The target is a phage ABA sandwich domain-containing protein from an Oligoflexia bacterium, and the binder is a nanobody; both are numbered sequentially along the chains shown here.

Target sequence: MPTLWQKNGNESPRKDSHIMDAGRKLDSLIAQHVFPELFEGIDIPQFSTDLNVAWKVVEEICGRTIQLQLSGNRIWRARFHISEAHTLETRDHAGLGSTPAQAICLAALAVKGVKP
Starting nanobody sequence: QVQLVESGGGLVQAGDSLRVSCAGSGFTFSHFNMGWFRQAPGKEREFVASITRNGIINYADSVRGRFTISRDNAESMMYLQMNSLKPEDTAVYYCAAAFGSGRDLRSRSDYYYWGQGTQVTVSS

The predicted pose of the binder on its target:
């Protein structure tokens, strides 16, 4: 599978870097940082491998007004547009994945300041 | 592990009342939105009622005024009081739990955790 950097050709020089795979580790980070304390001691939902479950992440990040751009075919980009509390700034947070669910989860971690 | 266990189903006659209950365990009950769904033979599972963690309640039009949803967070219980029962209320009733915020909670896809169901049969 090509690295996510190859889809965005105007970024830093390409590296053979590991992007966090969809699966239990990514799901655990989502549970910890997007839904803190909810899933302690219970089965964690499949956020990164089921788009319907990933949509719950979108709803939690965005609230009532969804501000997400999602595009791709073989490589997917998810970008959240987040207004910062206590400032007038709006910030974009993006993630790249091989599926929409993975991309959404990686973008959500970026919103939370988590580097997988 | 999350468990949702329904009870209180049974056979009743039209016009009767029945109360079904849902016991939650393995999670912090008060942090979750809760709902009741039902499924008649050969039909899709359909929304009946929901109650958010903040106490906001919604009903399907077919049951409003006859059914009352409630929750007891201290006992980790949710209830559905069903009055003026009709034969068309015959179904398996399912308890469900949803995480997150900001949703109307009327769709099956809003809920991640499900019970096994309790049968309610209303005879003519």
């Amino acid at each position: 599978m090509p690295t996510l950097w190859q889809k965005n050709g105007n970024e830093s020089p390409r590296k053979d870097s590991h992007i966090m795979d969809a699966g239990r580790k990514l799901d655990s980070l989502i549970a910890q940082h997007v839904f803190p304390e909810l899933f302690e001691g219970i089965d964690i939902p499949q956020f990164s491998t089921d788009l319907n479950v990933a949509w719950k992440v979108v709803e939690e990040i965005c609230g009532r007004t969804i501000q997400l751009q999602l595009s791709g075919n073989r490589i997917w980009r998810a970008r959240f547009h987040i207004s910062e509390a206590h400032t007038l700034e709006t910030r974009d947070h993006a993630g790249l994945g091989s599926t929409p669910a993975q991309a959404i989860c990686l973008a959500a971690l970026a919103v939370k300041g988590v580097k997988p | 592990q999350v468990q949702l266990v329904e009870s209180g189903g049974g056979l009743v006659q039209a016009g009767d009342s029945l109360r079904v209950s849902c016991a939650g365990s393995g999670f912090t009950f008060s942090h979750f939105n809760m709902g009741w769904f039902r499924q008649a033979p050969g039909k899709e599972r359909e929304f009946v009622a929901s109650i958010t963690r903040n106490g906001i309640i919604n009903y399907a039009d077919s049951v409003r005024g006859r059914f009352t949803i409630s929750r007891d967070n201290a006992e980790s219980m949710m209830y559905l009081q069903m009055n003026s029962l009709k034969p068309e209320d015959t179904a398996v009733y399912y308890c469900a739990a949803a995480f997150g915020s900001g949703r109307d909670l009327r769709s099956r896809s809003d809920y991640y955790y499900w019970g096994q169901g309790t049968q309610v049969t209303v005879s003519s």

Every structure, contact and ranking below is a model's prediction, and none has been tested in an experiment.

The first mutant is T28R/H31K/F32Y/Y111W. Three of its changes sit in CDR1, the nanobody's first binding loop, and Y111W sits in CDR3, the third. In the starting sequence, T28 has no lasting contact with the target, H31 and F32 both rest against the target's L38, and Y111 only grazes K56. The mutant ranks better, and all four changes are carried forward into a new parent sequence. R28 now forms a salt bridge with the target's E37 and E40, and K31 forms one with E37 while still touching L38. Y32 keeps its contact with L38 and adds a side-chain hydrogen bond to that residue's backbone. W111 still only grazes K56. The likely reason is charge: two basic side chains now face an acidic stretch of the target. The trial doesn't separate the four changes.

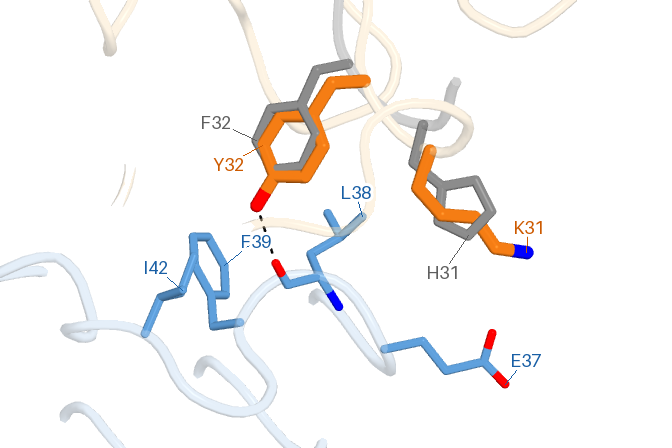
F32Y and H31K near the target's E37, L38, F39 and I42, with the old side chains in gray, the new ones in orange and the target's residues in blue. These views use one predicted model apiece and draw its polar contacts as dashes; the text counts only contacts that most of the models share.

The next mutant, R28T/Y32F/D110S/W111Y, puts the starting residues back at three positions and changes CDR3's D110 to serine. In the parent sequence, R28 bridges to E37 and E40, Y32 bonds to the backbone of L38, D110 sits close to the target's E59, which has the same negative charge, and W111 grazes K56. This mutant ranks far worse, so the parent sequence stands. T28 does make a side-chain hydrogen bond to the backbone of E37, and F32 touches L38 and F39, but the salt bridge is gone. So are the hydrogen bonds from S101, in CDR3, to the target's E60. A neutral threonine probably can't replace a positive charge beside E37, though the four changes were made together.

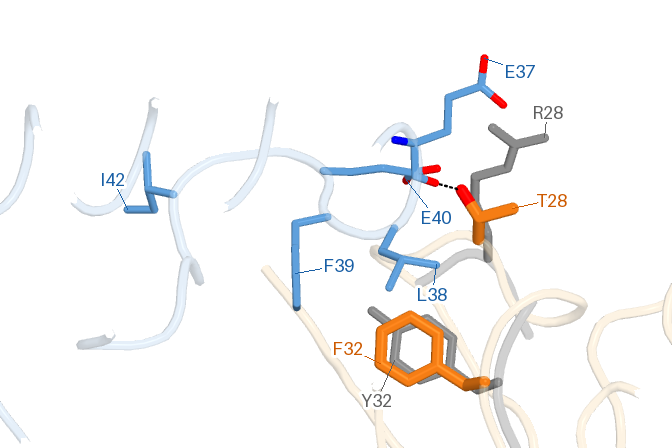
R28T and Y32F near the target's E37, L38, F39, E40 and I42.

F27E/R28L/D110N/Y112A changes two neighbors in CDR1 and two residues in CDR3. F27 lightly touches the target's I42, R28 holds its salt bridge with E37 and E40, D110 lies near E59, and Y112 rests against P45. The mutant is predicted to be strongly harmful and is dropped. The model can't place it reliably against the target, so there are no new contacts to read. One plausible cause is charge at the CDR1 end: the mutant adds an acid and removes a base where the target is already acidic.

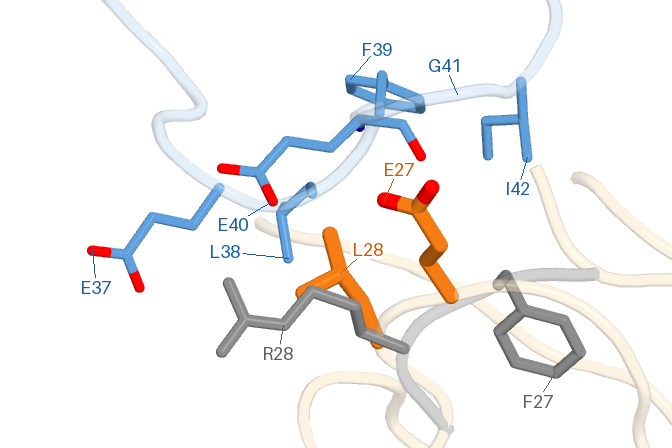
R28L and F27E, laid onto the earlier design's pose, near the target's E37, L38, F39, E40, G41 and I42.

K31H/S109Y/Y112H/Y113S returns position 31 to histidine and alters three CDR3 residues. In the parent sequence, K31 bridges to E37 and touches L38, the backbone of S109 hydrogen-bonds to K56, Y112 sits on P45, and Y113 brushes F39, I42 and D43. The mutant ranks far lower, leaving the parent sequence as it was. Its predicted placement is too uncertain to interpret. Histidine carries a positive charge less dependably than lysine, which may weaken the link to E37, but any of the CDR3 changes could matter as much.

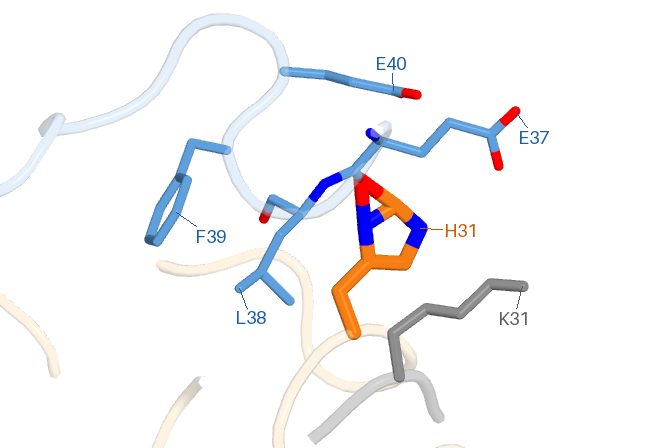
K31H near the target's E37, L38, F39 and E40.

In K31F/F99L/S101D/D110T, the first change is in CDR1 and the rest are in CDR3. K31 has the E37 salt bridge. F99 is buried among the target's F35, F39, P45, F47 and K56. S101 hydrogen-bonds to E60 through both its backbone and its side chain, and D110 is near E59. The outcome is a large drop in rank, and none of the changes is kept. No dependable complex emerges from the model. S101D is a likely contributor, since it sets a negative side chain beside the negative E60, but the trial can't single it out.

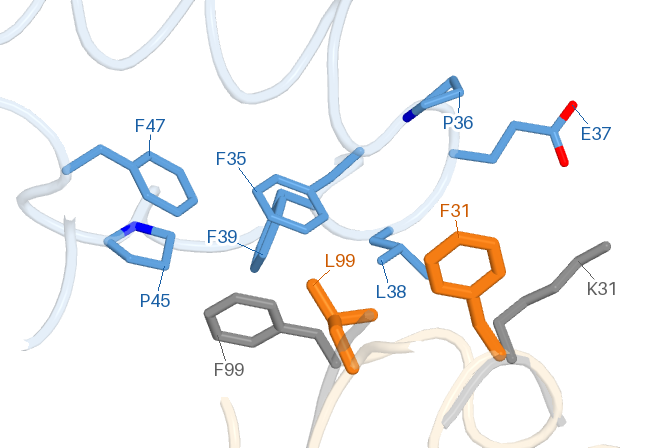
F99L and K31F, laid onto the earlier design's pose, near the target's F35, P36, E37, L38, F39, P45 and F47.

F27Y/R28Y/F99T/R103K again spans CDR1 and CDR3. F27 lightly touches I42, R28 bridges to E37 and E40, F99 fills the pocket lined by F35, F39, P45, F47 and K56, and R103 grazes E59, G63 and R64. This mutant ranks far worse, and the parent sequence is unchanged. Once more the model gives no trustworthy arrangement. Threonine is smaller and more polar than phenylalanine, so it would probably fill that greasy pocket poorly.

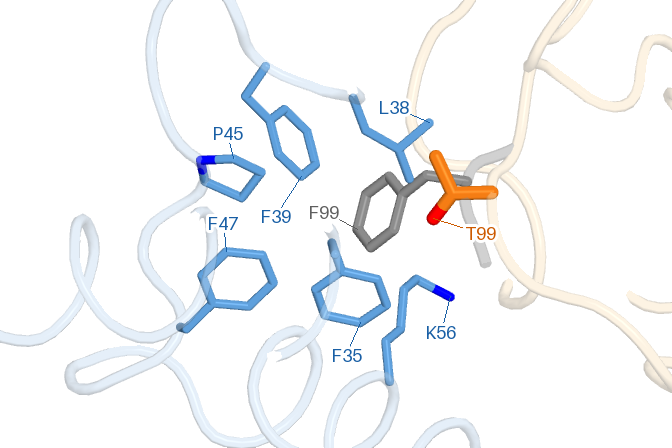
F99T, laid onto the earlier design's pose, near the target's F35, L38, F39, P45, F47 and K56.

R28T/S30G/Y32F/Y112F makes three changes in CDR1 and one in CDR3. R28 and Y32 hold the polar contacts with E37, E40 and the backbone of L38, S30 has no lasting contact, and Y112 rests on P45. The mutant is predicted to be very harmful, so the parent sequence remains. Here the new contacts can be read. T28 only brushes E37, F32 keeps L38 without the hydrogen bond, G30 touches nothing steadily, and F112 leaves P45 for a slight touch on V53. The hydrogen bond from the backbone of S109 to K56 is also lost. The simplest inference is that too much polar anchoring has gone.

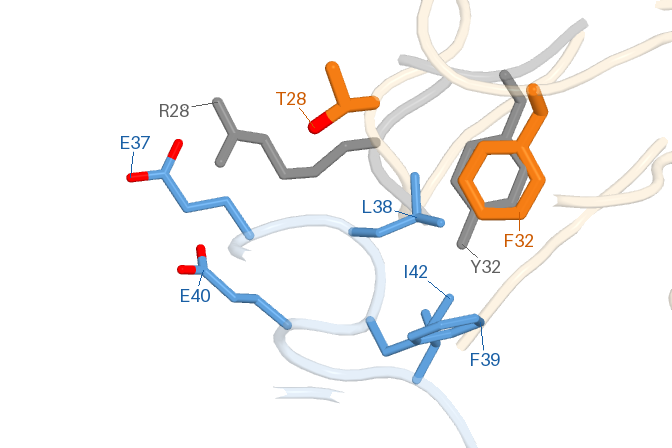
Y32F and R28T near the target's E37, L38, F39, E40 and I42.

N54R/A98D/S101P/R103L puts one change in CDR2, the second loop, and three in CDR3. N54 and A98 have no lasting contact with the target. S101 hydrogen-bonds to E60, and R103 grazes E59, G63 and R64. This mutant ranks higher, and its four changes join the parent sequence. D98 now forms a salt bridge with the target's K56, a natural match of opposite charges. P101 gives up the hydrogen bonds to E60 but lies against E59 and E60, while L103 settles on G63 and R64. Y112 gains contact with V53, and the backbone bond to K56 passes from S109 to D110. R54 still touches nothing steadily. The new salt bridge is a reasonable explanation, though not an isolated one.

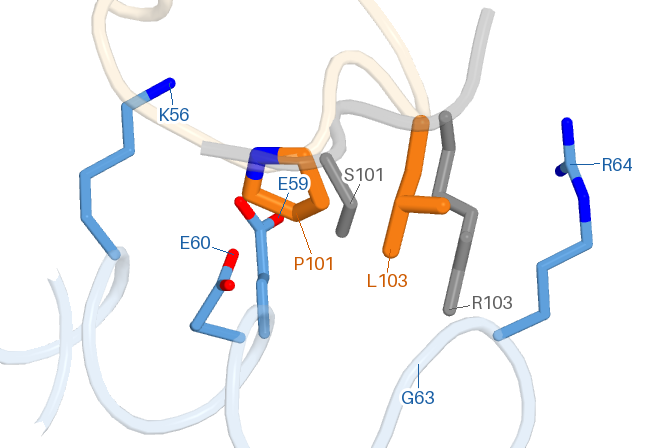
R103L and S101P near the target's K56, E59, E60, G63 and R64.

Y32M/F99Y/L103D/Y112R tests CDR1 once and CDR3 three times. Y32 bonds to the backbone of L38, F99 occupies its pocket, L103 lies on G63 and R64, and Y112 touches V53. The result is a far lower rank, and the parent sequence is kept. The model can't settle how this mutant would sit. Among the possible causes, Y112R swaps an aromatic ring for a charged chain beside the greasy V53.

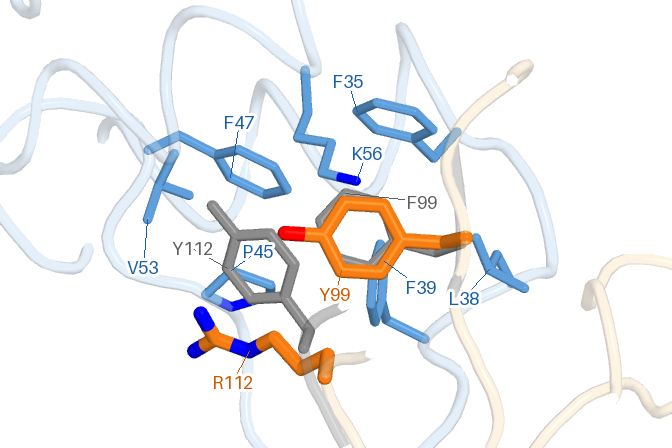
F99Y and Y112R near the target's F35, L38, F39, P45, F47, V53 and K56.

R28T/Y32F/L103A/D110S returns to the CDR1 pair and adds two CDR3 changes. R28 bridges to E37, Y32 bonds to the backbone of L38, L103 covers G63 and R64, and the backbone of D110 bonds to K56. The mutant ranks far worse and is set aside. T28 makes a hydrogen bond to the backbone of E37, F32 still touches L38, and S110 keeps the backbone bond to K56. A103, however, only grazes E59, and Y112 loses V53. Alanine is probably too small to cover the surface that leucine reached.

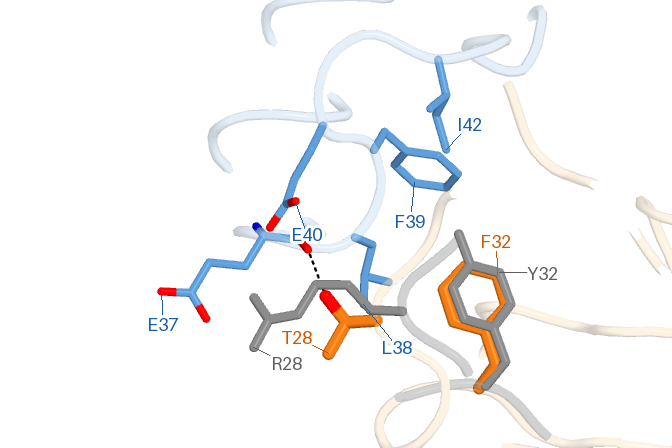
Y32F and R28T near the target's E37, L38, F39, E40 and I42.

F27R/R28N/K31Y/Y112V rewrites much of CDR1 and one CDR3 position. F27 lightly touches I42, R28 bridges to E37, K31 touches L38, and Y112 sits on V53. It is predicted to be severely harmful, and the parent sequence carries on unaltered. The model offers no usable view of the mutant's contacts. Moving the positive charge from 28 to 27 evidently doesn't rescue this combination, perhaps because it no longer meets E37.

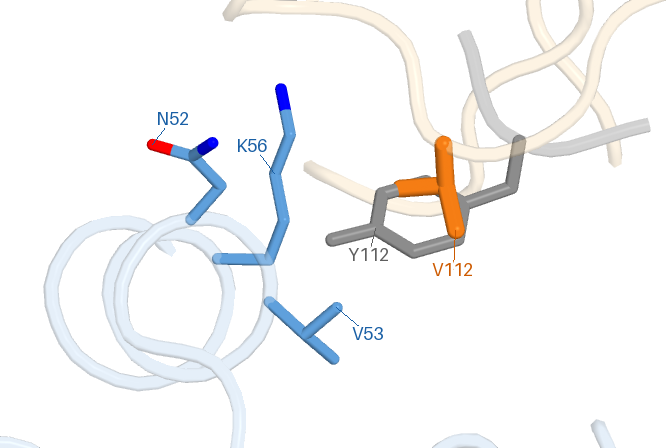
Y112V near the target's N52, V53 and K56.

R28T/Y32F/R53K/D110S keeps the CDR1 pair and D110S, now with R53K in CDR2. R28 and Y32 have their usual polar contacts, R53 touches nothing steadily, and the backbone of D110 bonds to K56. The mutant ranks worse, a plain loss rather than a large one, and the parent sequence stays. T28 bonds to the backbone of E37 and F32 touches L38. K53 remains without contact, and S110 keeps the backbone bond to K56. Because the CDR3 contact survives, the loss more likely comes from CDR1, where a salt bridge and a hydrogen bond to L38 are missing.

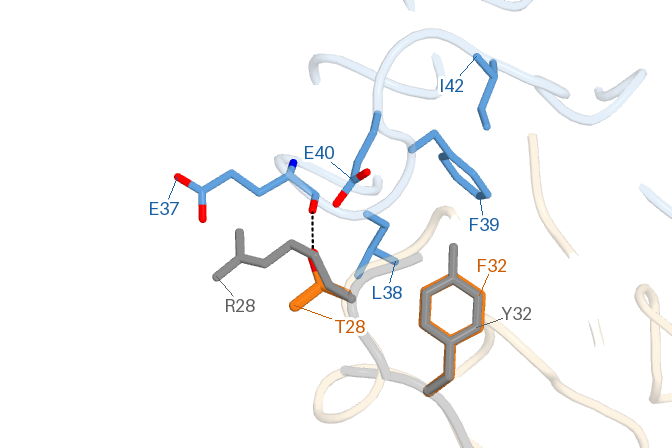
Y32F and R28T near the target's E37, L38, F39, E40 and I42.

G26F/G100A/L103Y/Y112P places bulk at two glycines and alters two CDR3 side chains. G26, beside CDR1's F27, grazes I42. G100 grazes E60, L103 lies on G63 and R64, and Y112 touches V53. This mutant ranks far lower, with nothing carried forward. Several contacts look sound: A100 reaches K56, Y103 still covers G63 and R64, and Q1, at the start of the chain, touches D43. F26 only grazes E40 and I42. P112 loses V53 and merely brushes K56, so the missing aromatic ring is one candidate, but these contacts don't fully account for so large a drop.

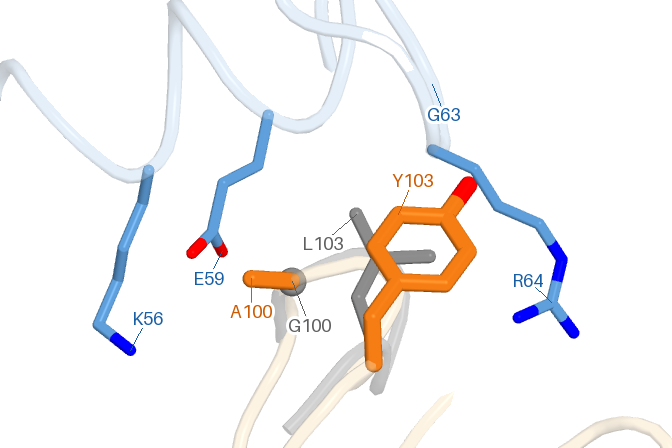
L103Y and G100A near the target's K56, E59, G63 and R64.

R28F/F99Y/G100N/Y112F changes one CDR1 residue and three in CDR3. R28 bridges to E37, F99 fills its pocket, G100 grazes E60, and Y112 touches V53. The mutant is predicted to be greatly harmful, and the parent sequence is retained. Its pose is too doubtful to compare contacts. Phenylalanine at 28 can't pair with the charge on E37, which is one likely cost among several.

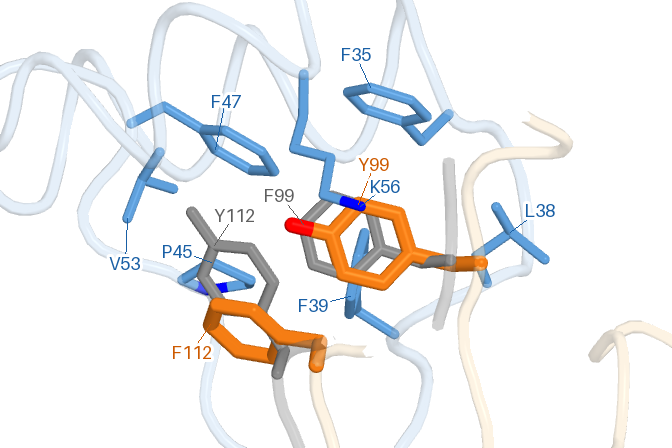
F99Y and Y112F near the target's F35, L38, F39, P45, F47, V53 and K56.

T52N/R53K/R108A/D110S makes two changes in CDR2 and two in CDR3. T52, R53 and R108 have no lasting contact with the target, while the backbone of D110 bonds to K56. The mutant ranks better, and all four changes enter the parent sequence. The contacts barely move: N52, K53 and A108 still touch nothing steadily, and S110 keeps the backbone bond to K56. Q1 gains a hydrogen bond to the target's D43. That may help a little, but the contacts don't really explain the gain. R53K and D110S also appeared in the previous mutant with R28T/Y32F, which makes that CDR1 pair a stronger suspect for the earlier loss.

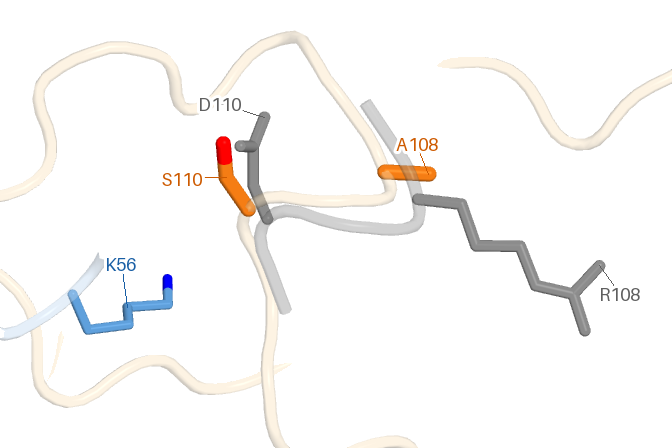
D110S and R108A near the target's K56.

R28T/Y32F/L103R/D104G brings back the CDR1 pair and restores arginine at 103. R28 touches and bridges to E37, and Y32 bonds to the backbone of L38. L103 lies on E59, G63 and R64, with a backbone hydrogen bond to R64, and D104 touches nothing steadily. This mutant ranks far worse, so the parent sequence holds. T28 and F32 now only graze E37 and L38, R103 only grazes E59, C62 and G63, and G104 is still without contact. Arginine at 103 also brings a positive charge toward the target's R64, a likely mismatch.

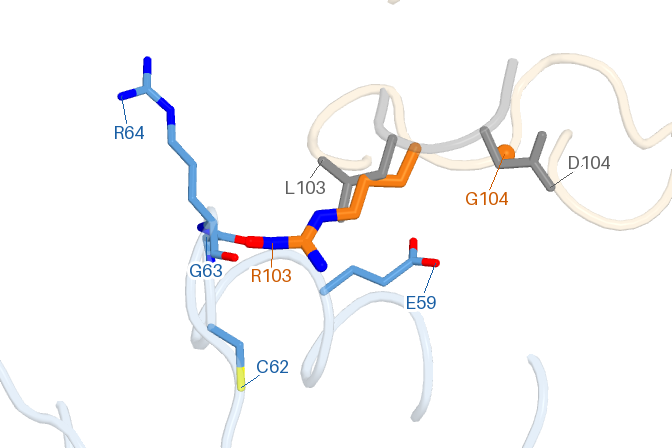
L103R and D104G near the target's E59, C62, G63 and R64.

F99Q/G100R/P101R/S110E changes four CDR3 positions. F99 fills its pocket, G100 grazes E60, P101 lies on E59 and E60, and the backbone of S110 bonds to K56. The mutant ranks far lower and is discarded. The model gives no firm docking for it. The two arginines could in principle suit the acidic E59 and E60, but they don't save the combination. Polar glutamine in place of F99 is a likely weakness, given the greasy residues around it.

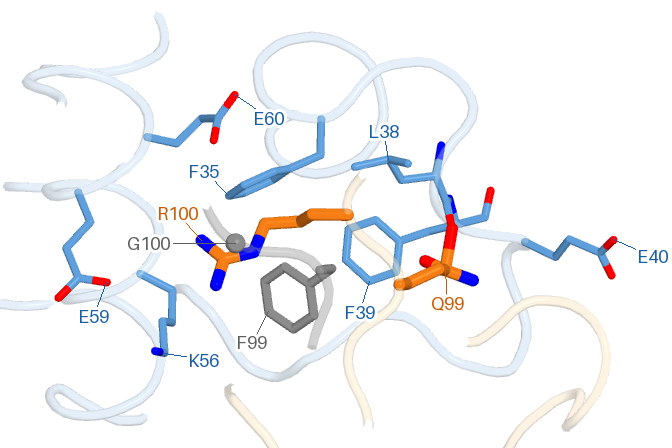
F99Q and G100R near the target's F35, L38, F39, E40, K56, E59 and E60.

F99Y/L103I/S110N/Y112W makes four close substitutions in CDR3. F99 fills its pocket, L103 covers E59, G63 and R64 and has its backbone bond to R64, the backbone of S110 bonds to K56, and Y112 touches P45 and V53. Even so, the mutant is predicted to be very harmful, and the parent sequence is unchanged. Y99 and W112 keep the contacts of the residues they replace, and N110 keeps the backbone bond. I103 still covers G63 and R64 but loses E59 and the bond to R64. That loss may contribute, yet it seems too small to explain the whole result.

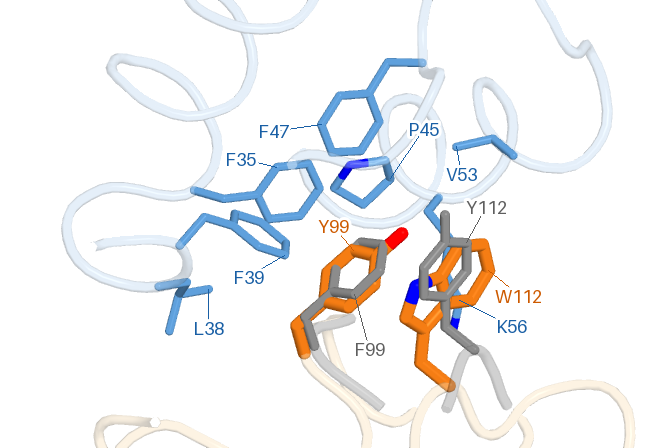
F99Y and Y112W near the target's F35, L38, F39, P45, F47, V53 and K56.

The best sequence overall is therefore the T52N/R53K/R108A/D110S mutant, which also carries the changes from the two earlier improvements. It ranks far better than the starting design, with a confidently predicted interface.

Final nanobody sequence: QVQLVESGGGLVQAGDSLRVSCAGSGFRFSKYNMGWFRQAPGKEREFVASINKRGIINYADSVRGRFTISRDNAESMMYLQMNSLKPEDTAVYYCAADFGPGLDLRSASSWYYWGQGTQVTVSS

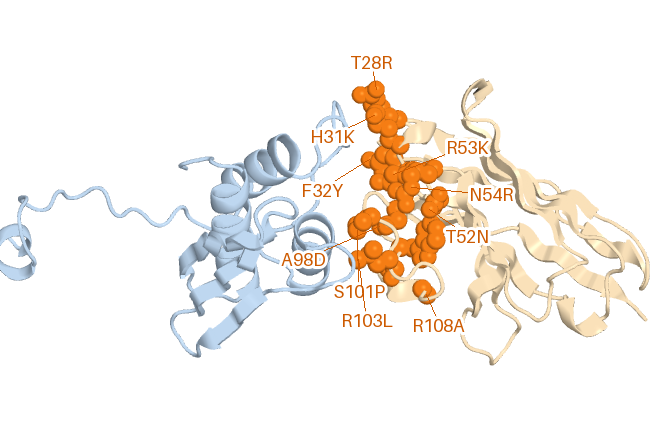
The whole final complex, with the target in pale blue, the nanobody in pale orange and the side chains that differ from the start as orange spheres.

Taken together, the predictions favor a binder that meets this target with two kinds of chemistry. In CDR1, they favor positive charge facing E37: arginine at 28 and lysine at 31. Tyrosine suits position 32, where it can touch L38 and hydrogen-bond to its backbone. Every mutant that replaced R28 ranked lower, whether with threonine, leucine, tyrosine, asparagine or phenylalanine, but always alongside other changes. R28T and Y32F always came together, so their costs can't be separated.

In CDR3, F99 is the greasy center, surrounded by F35, F39, P45, F47 and K56. Leucine, threonine, glutamine and tyrosine there all appeared in mutants that ranked far worse, though tyrosine kept the contacts in the one case where they could be read. Y112 is best left as tyrosine, against P45 and V53, since no replacement came with a gain. Leucine suits 103, near E59, G63 and R64; alanine appears too small, and charged side chains there fared badly in combination.

An acid at 98 can pair with K56, and proline at 101 fits against E59 and E60. Position 110 reaches K56 through its backbone, so its side chain seems freer to vary: serine appeared in both losing and winning mutants. The changes at 52, 53, 54, 108 and 111 came along with gains but make little or no contact, so they deserve no firm credit.

What the predictions advise against is removing the positive charges near E37, placing acids beside E59 and E60, or putting small or polar side chains in the F99 pocket. They also carry a caution: preserving the visible contacts doesn't guarantee a good ranking.